# Fitting a helical minibinder to a basic surface on an MqsR family toxin

This site presents arginines and lysines, exposed backbone and only a little hydrophobic surface. A binder has to pair with groups that water already solvates well, while covering what nonpolar surface it can. The target is a type II toxin-antitoxin system MqsR family toxin from Caulobacteraceae, possibly one domain of it, and the binder has 93 residues. All structures and binding changes here are computed, and none is confirmed by measurement.

Target sequence: MKSRLTHDLAAIKAAFATPATLHRTLVSARDAAALGMDAAAVVAVIQALRYPADFDKSATAHRNPRQWRDSYKPVVDRTTLYLKLDDEGKFLLTSFKEA

Starting binder: NKIKKIIKQLIIIEIILQAIDQLIEAIFDLIDEIKELRAKIEGAEGKGDEEEIERYRKKIRRARRQLEADSRQLIILIDILIRNLERLKRILQ

Structure prediction before any mutation:
């Protein structure tokens, strides 16, 4: 793991600019819904991310050591969230939950 | 025709495999989270910080519930994969 991002945050924000372009795993979408956050709310959280202030770490996937995932822990409405993103040809939100 | 059926079936199987891969990664993430929380509880117990212990126990209970849900979903996806592999096998015969 490392303490520097792997994926450019501006590129992530450009990719996740609207609900229509928000690519998510089933798990991340389910967990966001459990928090009462629809796709527009999730986009808003991503657009508000700051580097390095919200950045947590960059680490490889368990099953692919060449696949780097960046995690963020932003505070939204006094709750710390945990977001994880990677690049599988397109940027993909793989985690979205309470930290 | 047969080639078109094969391509269609391979695309379906690829989608299922991607979903399974993503779910397995989420399960491993939860297992790591539980291990980290257990270590934090041991540290908090050493300090006698009962408020911190309860916060971590609450997070463990949440992570365990999520792990159980993901495990059930994995069984469903495995069953779907098996049925689609059998369908492909029949097309290839």
């Amino acid at each position: 793991m490392k303490s520097r991002l792997t994926h450019d945050l501006a590129a992530i924000k450009a990719a996740f600019a609207t609900p229509a372009t928000l690519h998510r795993t089933l798990v991340s979408a389910r967990d966001a819904a459990a928090l009462g956050m629809d796709a527009a709310a999730v986009v808003a959280v991503i657009q508000a991310l700051r580097y390095p202030a919200d950045f947590d770490k960059s680490a490889t996937a368990h099953r692919n050591p060449r696949q780097w995932r960046d995690s963020y822990k932003p505070v939204v409405d006094r709750t710390t969230l945990y977001l994880k993103l990677d690049d599988e040809g397109k940027f993909l939100l793989t985690s979205f939950k309470e930290a | 025709n047969k080639i078109k059926k094969i391509i269609k079936q391979l695309i379906i199987i690829e989608i299922i495999l991607q979903a399974i891969d993503q779910l397995i990664e989420a399960i491993f993430d939860l297992i790591d989270e539980i291990k980290e929380l257990r270590a934090k509880i041991e540290g908090a117990e050493g300090k006698g910080d009962e408020e911190e212990i309860e916060r971590y126990r609450k997070k463990i209970r949440r992570a365990r519930r999520q792990l159980e849900a993901d495990s059930r979903q994995l069984i469903i996806l495995i069953d779907i994969l098996i049925r689609n592999l059998e369908r492909l096998k029949r097309i290839l015969q």

Each mutant is made from the baseline, the best design so far, and compared with it.

## 1. E25V

The E25V mutant looks, in prediction, like a far worse binder than the baseline. On binder helix 1, Glu25 rests against target Ala61, His62 and Arg63, hydrogen-bonds to the His62 side chain and the backbone of His62 and Arg63, and forms a salt bridge with Arg69. With valine, no reliable bound arrangement emerges, suggesting that the carboxylate anchors the helix.

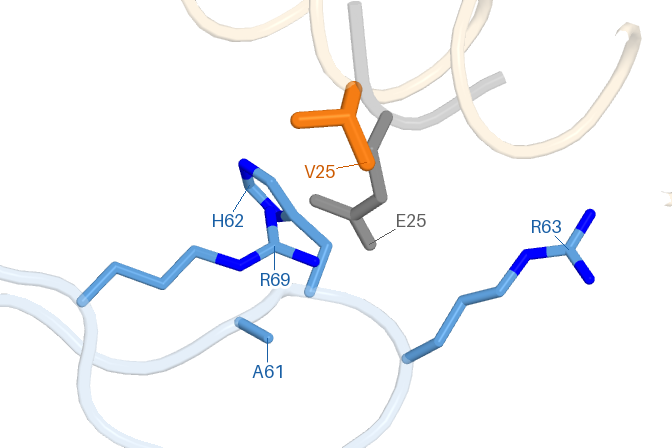
E25V beside target Ala61, His62, Arg63 and Arg69, with the old side chain gray, the new one orange and target residues blue. Here and below, any dashes link polar atoms that lie close in one sampled model; the text counts only contacts that most of the models share.

## 2. F28G

For F28G, the computed result is a loss of binding relative to the baseline. Phe28, on binder helix 1, lies against target His62 and Arg63, whereas glycine only grazes His62. Binder Asp29 gains a backbone hydrogen bond to that histidine, but Glu25 loses its bond to the ring. Lost packing and glycine's poor helix propensity may both contribute.

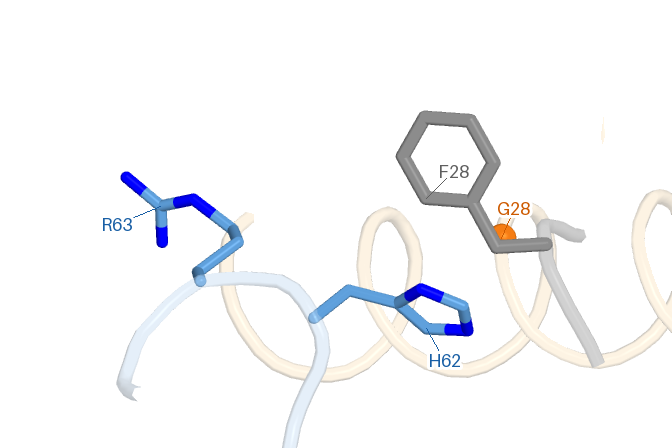
F28G with target His62 and Arg63.

## 3. F28Y

With F28Y in place, the binder is predicted to hold the target about as before. Tyrosine covers target His62 and Arg63 as phenylalanine does, and its hydroxyl appears to add nothing. The baseline keeps Phe28.

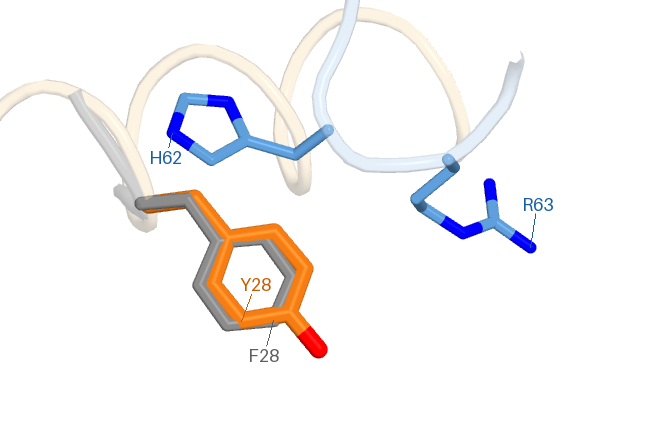
F28Y with target His62 and Arg63.

## 4. L23Y

L23Y is predicted to be detrimental to binding. On binder helix 1, Leu23 scarcely reaches target Val27. Tyrosine makes fuller contact, and binder Gln22 gains a hydrogen bond to the target's Leu26 backbone. However, binder Glu25 and Phe28 both stop packing against target Arg63, which probably outweighs those gains.

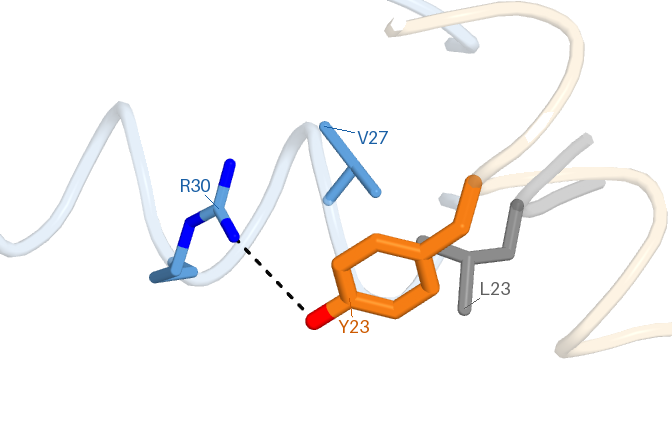
L23Y with target Val27 and Arg30.

## 5. E25R and K59V

The predicted effect of E25R with K59V is much weaker binding, and no convincing complex is found. Arginine puts a positive charge where binder Glu25 paired with target Arg69. On binder helix 2, valine cannot reproduce the hydrogen bond from Lys59 to the target's Ala99 backbone. Given E25V, the charge reversal is the likelier cause, though the two effects are not separated.

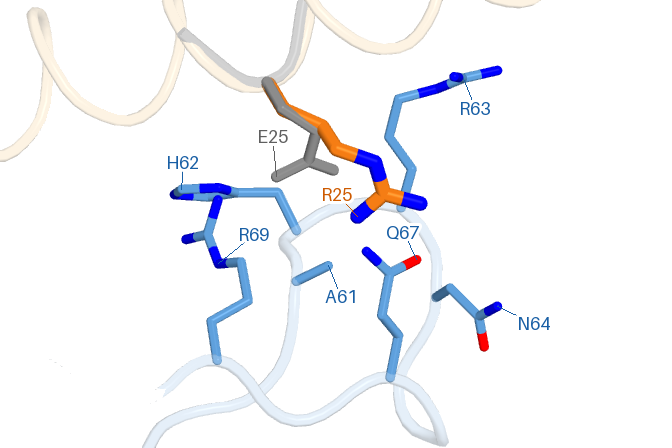
E25R, laid onto the earlier design's pose, with target Ala61, His62, Arg63, Asn64, Gln67 and Arg69.

## 6. A26W

As a result of A26W, a great deal of predicted affinity is lost. Ala26, on binder helix 1, sits directly against target Val27, and with tryptophan the binder has no dependable placement. An indole probably needs more room than this close approach allows.

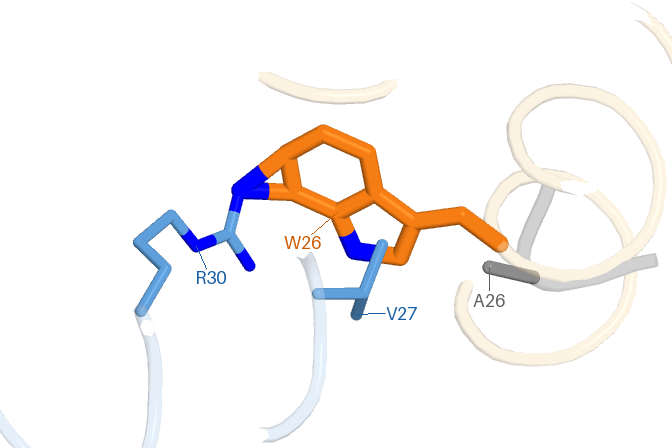
A26W with target Val27 and Arg30.

## 7. Q66Y

The modelled Q66Y mutant looks like a better binder and replaces the starting design as the baseline. On binder helix 2, Gln66 only brushes target Asp31 and Lys97. Tyrosine settles against both and hydrogen-bonds to the target's Glu98 backbone, while the backbone of binder Ala69 gains a hydrogen bond with target Arg30. A rigid ring with a polar tip seems well suited to bridging this gap.

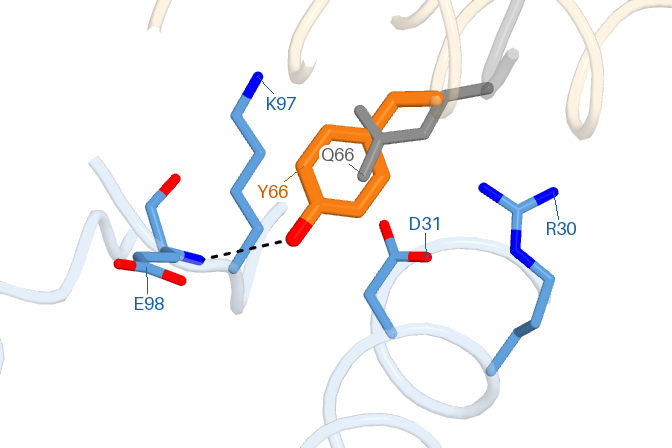
Q66Y with target Arg30, Asp31, Lys97 and Glu98.

## 8. E25H and F28S

For E25H with F28S, the computed result is a large loss of binding, with no credible docked structure. Histidine lacks the negative charge that binder Glu25 offers target Arg69, and serine has little surface to lay against target His62. Either could hurt, although E25V suggests that losing the glutamate is enough.

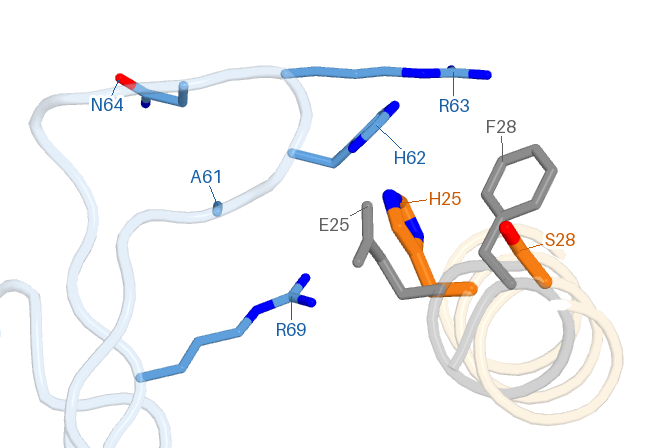
E25H and F28S with target Ala61, His62, Arg63, Asn64 and Arg69.

## 9. I15Y

Once I15Y is introduced, the binder is expected to bind much as before. Neither side chain makes lasting contact with the target from this part of binder helix 1, which fits the neutral result. The baseline keeps Ile15.

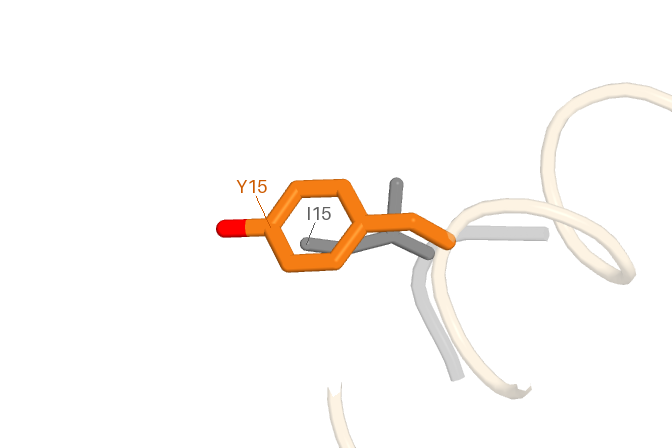
I15Y, with no target residue near enough to draw.

## 10. Y66R

Applied to this baseline, Y66R is predicted to harm binding. Arginine still lies along target Lys97, but now brings like charges together. The tyrosine's contacts with target Asp31 and the Glu98 backbone disappear, as does the bond between binder Ala69 and target Arg30. Repulsion and poorer fit plausibly act together, and Tyr66 stays.

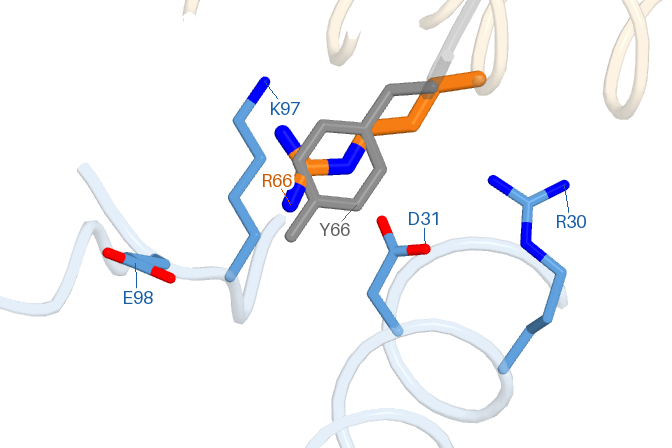
Y66R with target Arg30, Asp31, Lys97 and Glu98.

## 11. D70I

The expected effect of D70I is that binding gets much weaker. Asp70, on binder helix 2, forms a salt bridge with target Arg30, whereas isoleucine leans on target Val27. The arginine also loses its bond to the binder's Ala69 backbone. Binder Gln73 gains packing and a hydrogen bond with that arginine, apparently a poor substitute for the charge pair.

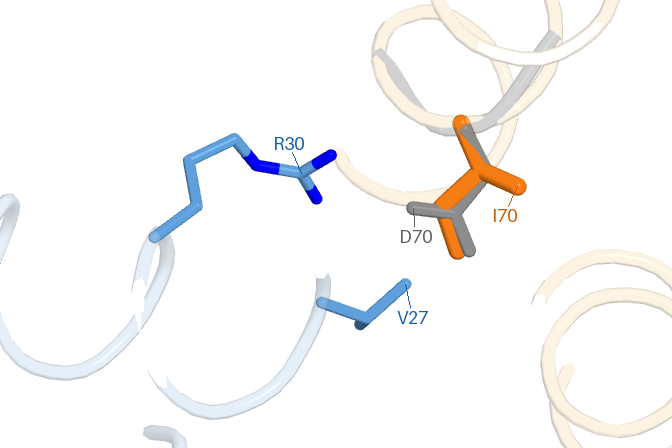
D70I with target Val27 and Arg30.

## 12. Q73M

With Q73M, predicted affinity is gained, and the mutation joins Q66Y in the baseline. Gln73, on binder helix 2, makes only glancing contact with target Leu26 and Arg30, while methionine nestles against both. Its flexible, nonpolar chain probably suits the leucine and the aliphatic stem of the arginine.

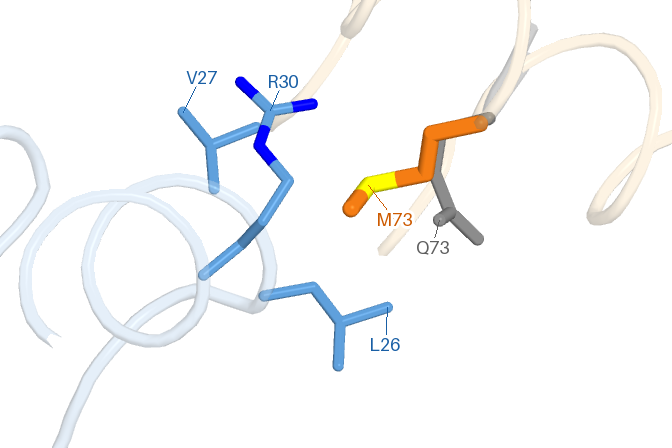
Q73M with target Leu26, Val27 and Arg30.

## 13. Q22A and E25D

The mutant carrying Q22A and E25D looks, by computation, like a worse binder than the baseline. On binder helix 1, Ala22 touches target Thr25 as glutamine did. Asp25 keeps the salt bridge to target Arg69 and the bond to the His62 backbone, but gives up glutamate's packing and other hydrogen bonds. Elsewhere, binder Leu23 gains contact with target Val27, and binder Leu77 leaves target Leu26. Aspartate seems to supply the charge without the reach, though Q22A may share the blame.

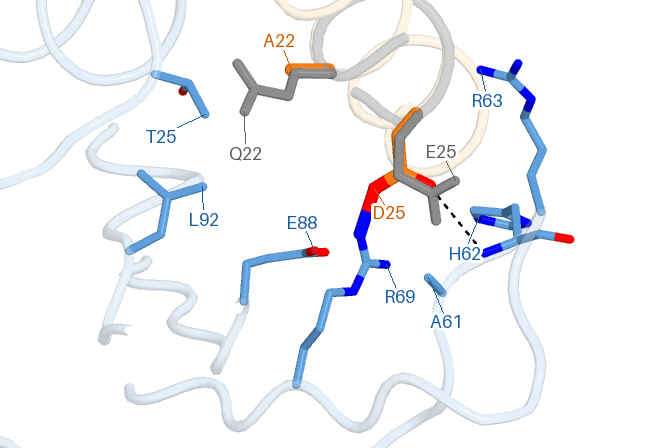
E25D and Q22A with target Thr25, Ala61, His62, Arg63, Arg69, Glu88 and Leu92.

## 14. A69I

For A69I, the predicted result is a large loss of binding. On binder helix 2, isoleucine presses against target Arg30 in place of alanine's backbone hydrogen bond. Binder Tyr66 loses its bond to the target's Glu98 backbone, and binder Leu77 parts from target Leu26. Losses on both sides suggest that the branched side chain props the helix away.

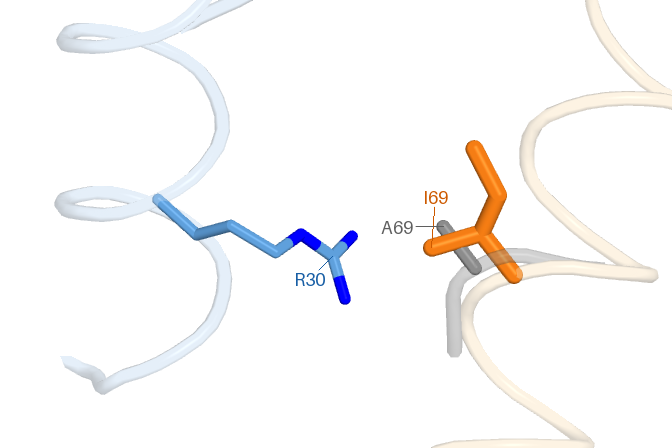
A69I with target Arg30.

## 15. A26D and F28E

Once A26D and F28E are introduced, the binder is predicted to bind more tightly, and both enter the baseline. On binder helix 1, Asp26 meets target Val27 as alanine did, and Glu28 meets target His62, by now the phenylalanine's only packing partner. These unchanged contacts do not explain the gain. Extra negative charge facing a basic surface may help, but neither mutation can be credited alone.

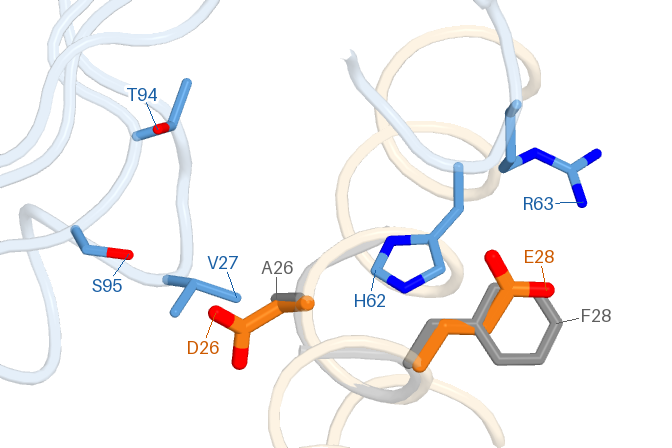
F28E and A26D with target Val27, His62, Arg63, Thr94 and Ser95.

## 16. D70N

D70N is predicted to be detrimental to binding, so the baseline keeps Asp70. Asparagine has nearly the same shape, but reduces the salt bridge with target Arg30 to a hydrogen bond. Packing is also lost between binder Glu25 and target Arg63, and between binder Leu77 and target Leu26. Together with D70I, this suggests that the charge itself matters.

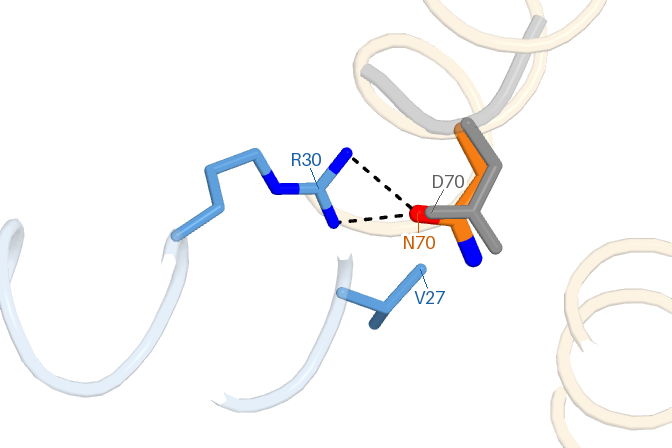
D70N with target Val27 and Arg30.

## What this target wants from a binder

The best design carries A26D, F28E, Q66Y and Q73M. It is predicted to bind far better than the start, with a confidently modelled interface.

Final binder: NKIKKIIKQLIIIEIILQAIDQLIEDIEDLIDEIKELRAKIEGAEGKGDEEEIERYRKKIRRARRYLEADSRMLIILIDILIRNLERLKRILQ

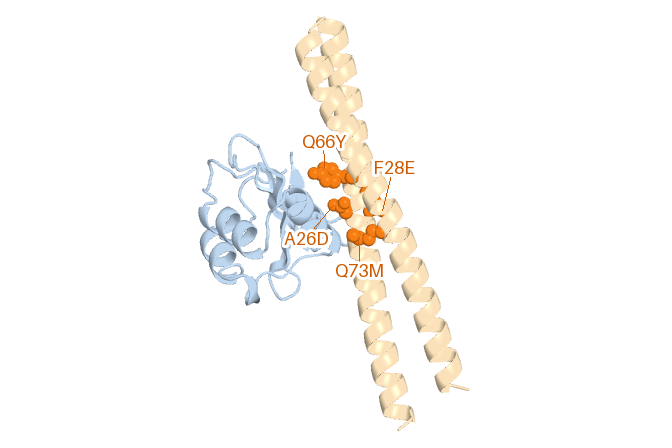
The whole final complex, with the target pale blue, the binder pale orange and side chains that differ from the start as orange spheres.

The predictions favor an acidic face on binder helix 1, centered on Glu25, whose charge and length appear to suit target Arg69 and the loop at His62 and Arg63. Around it, binder Asp21 pairs with target Arg63, Asp29 with target Arg69 and Lys84, and Glu33 with target Lys97, although these acids are untested by mutation. Binder position 28 seems to need a side chain that reaches target His62, but not necessarily a ring, since glutamate is favored there in combination with Asp26.

On binder helix 2, the predictions favor tyrosine at 66 to span target Asp31, Lys97 and Glu98. Target Arg30 is best met by a small residue at binder position 69, a carboxylate at 70 and a flexible hydrophobic side chain at 73, which also covers target Leu26.

They disfavor replacing the binder's Glu25, removing the charge at 70, and placing glycine at 28 or a positive charge at 66. They also disfavor added bulk at 23 and especially at 26 and 69, where the two proteins appear to leave little room.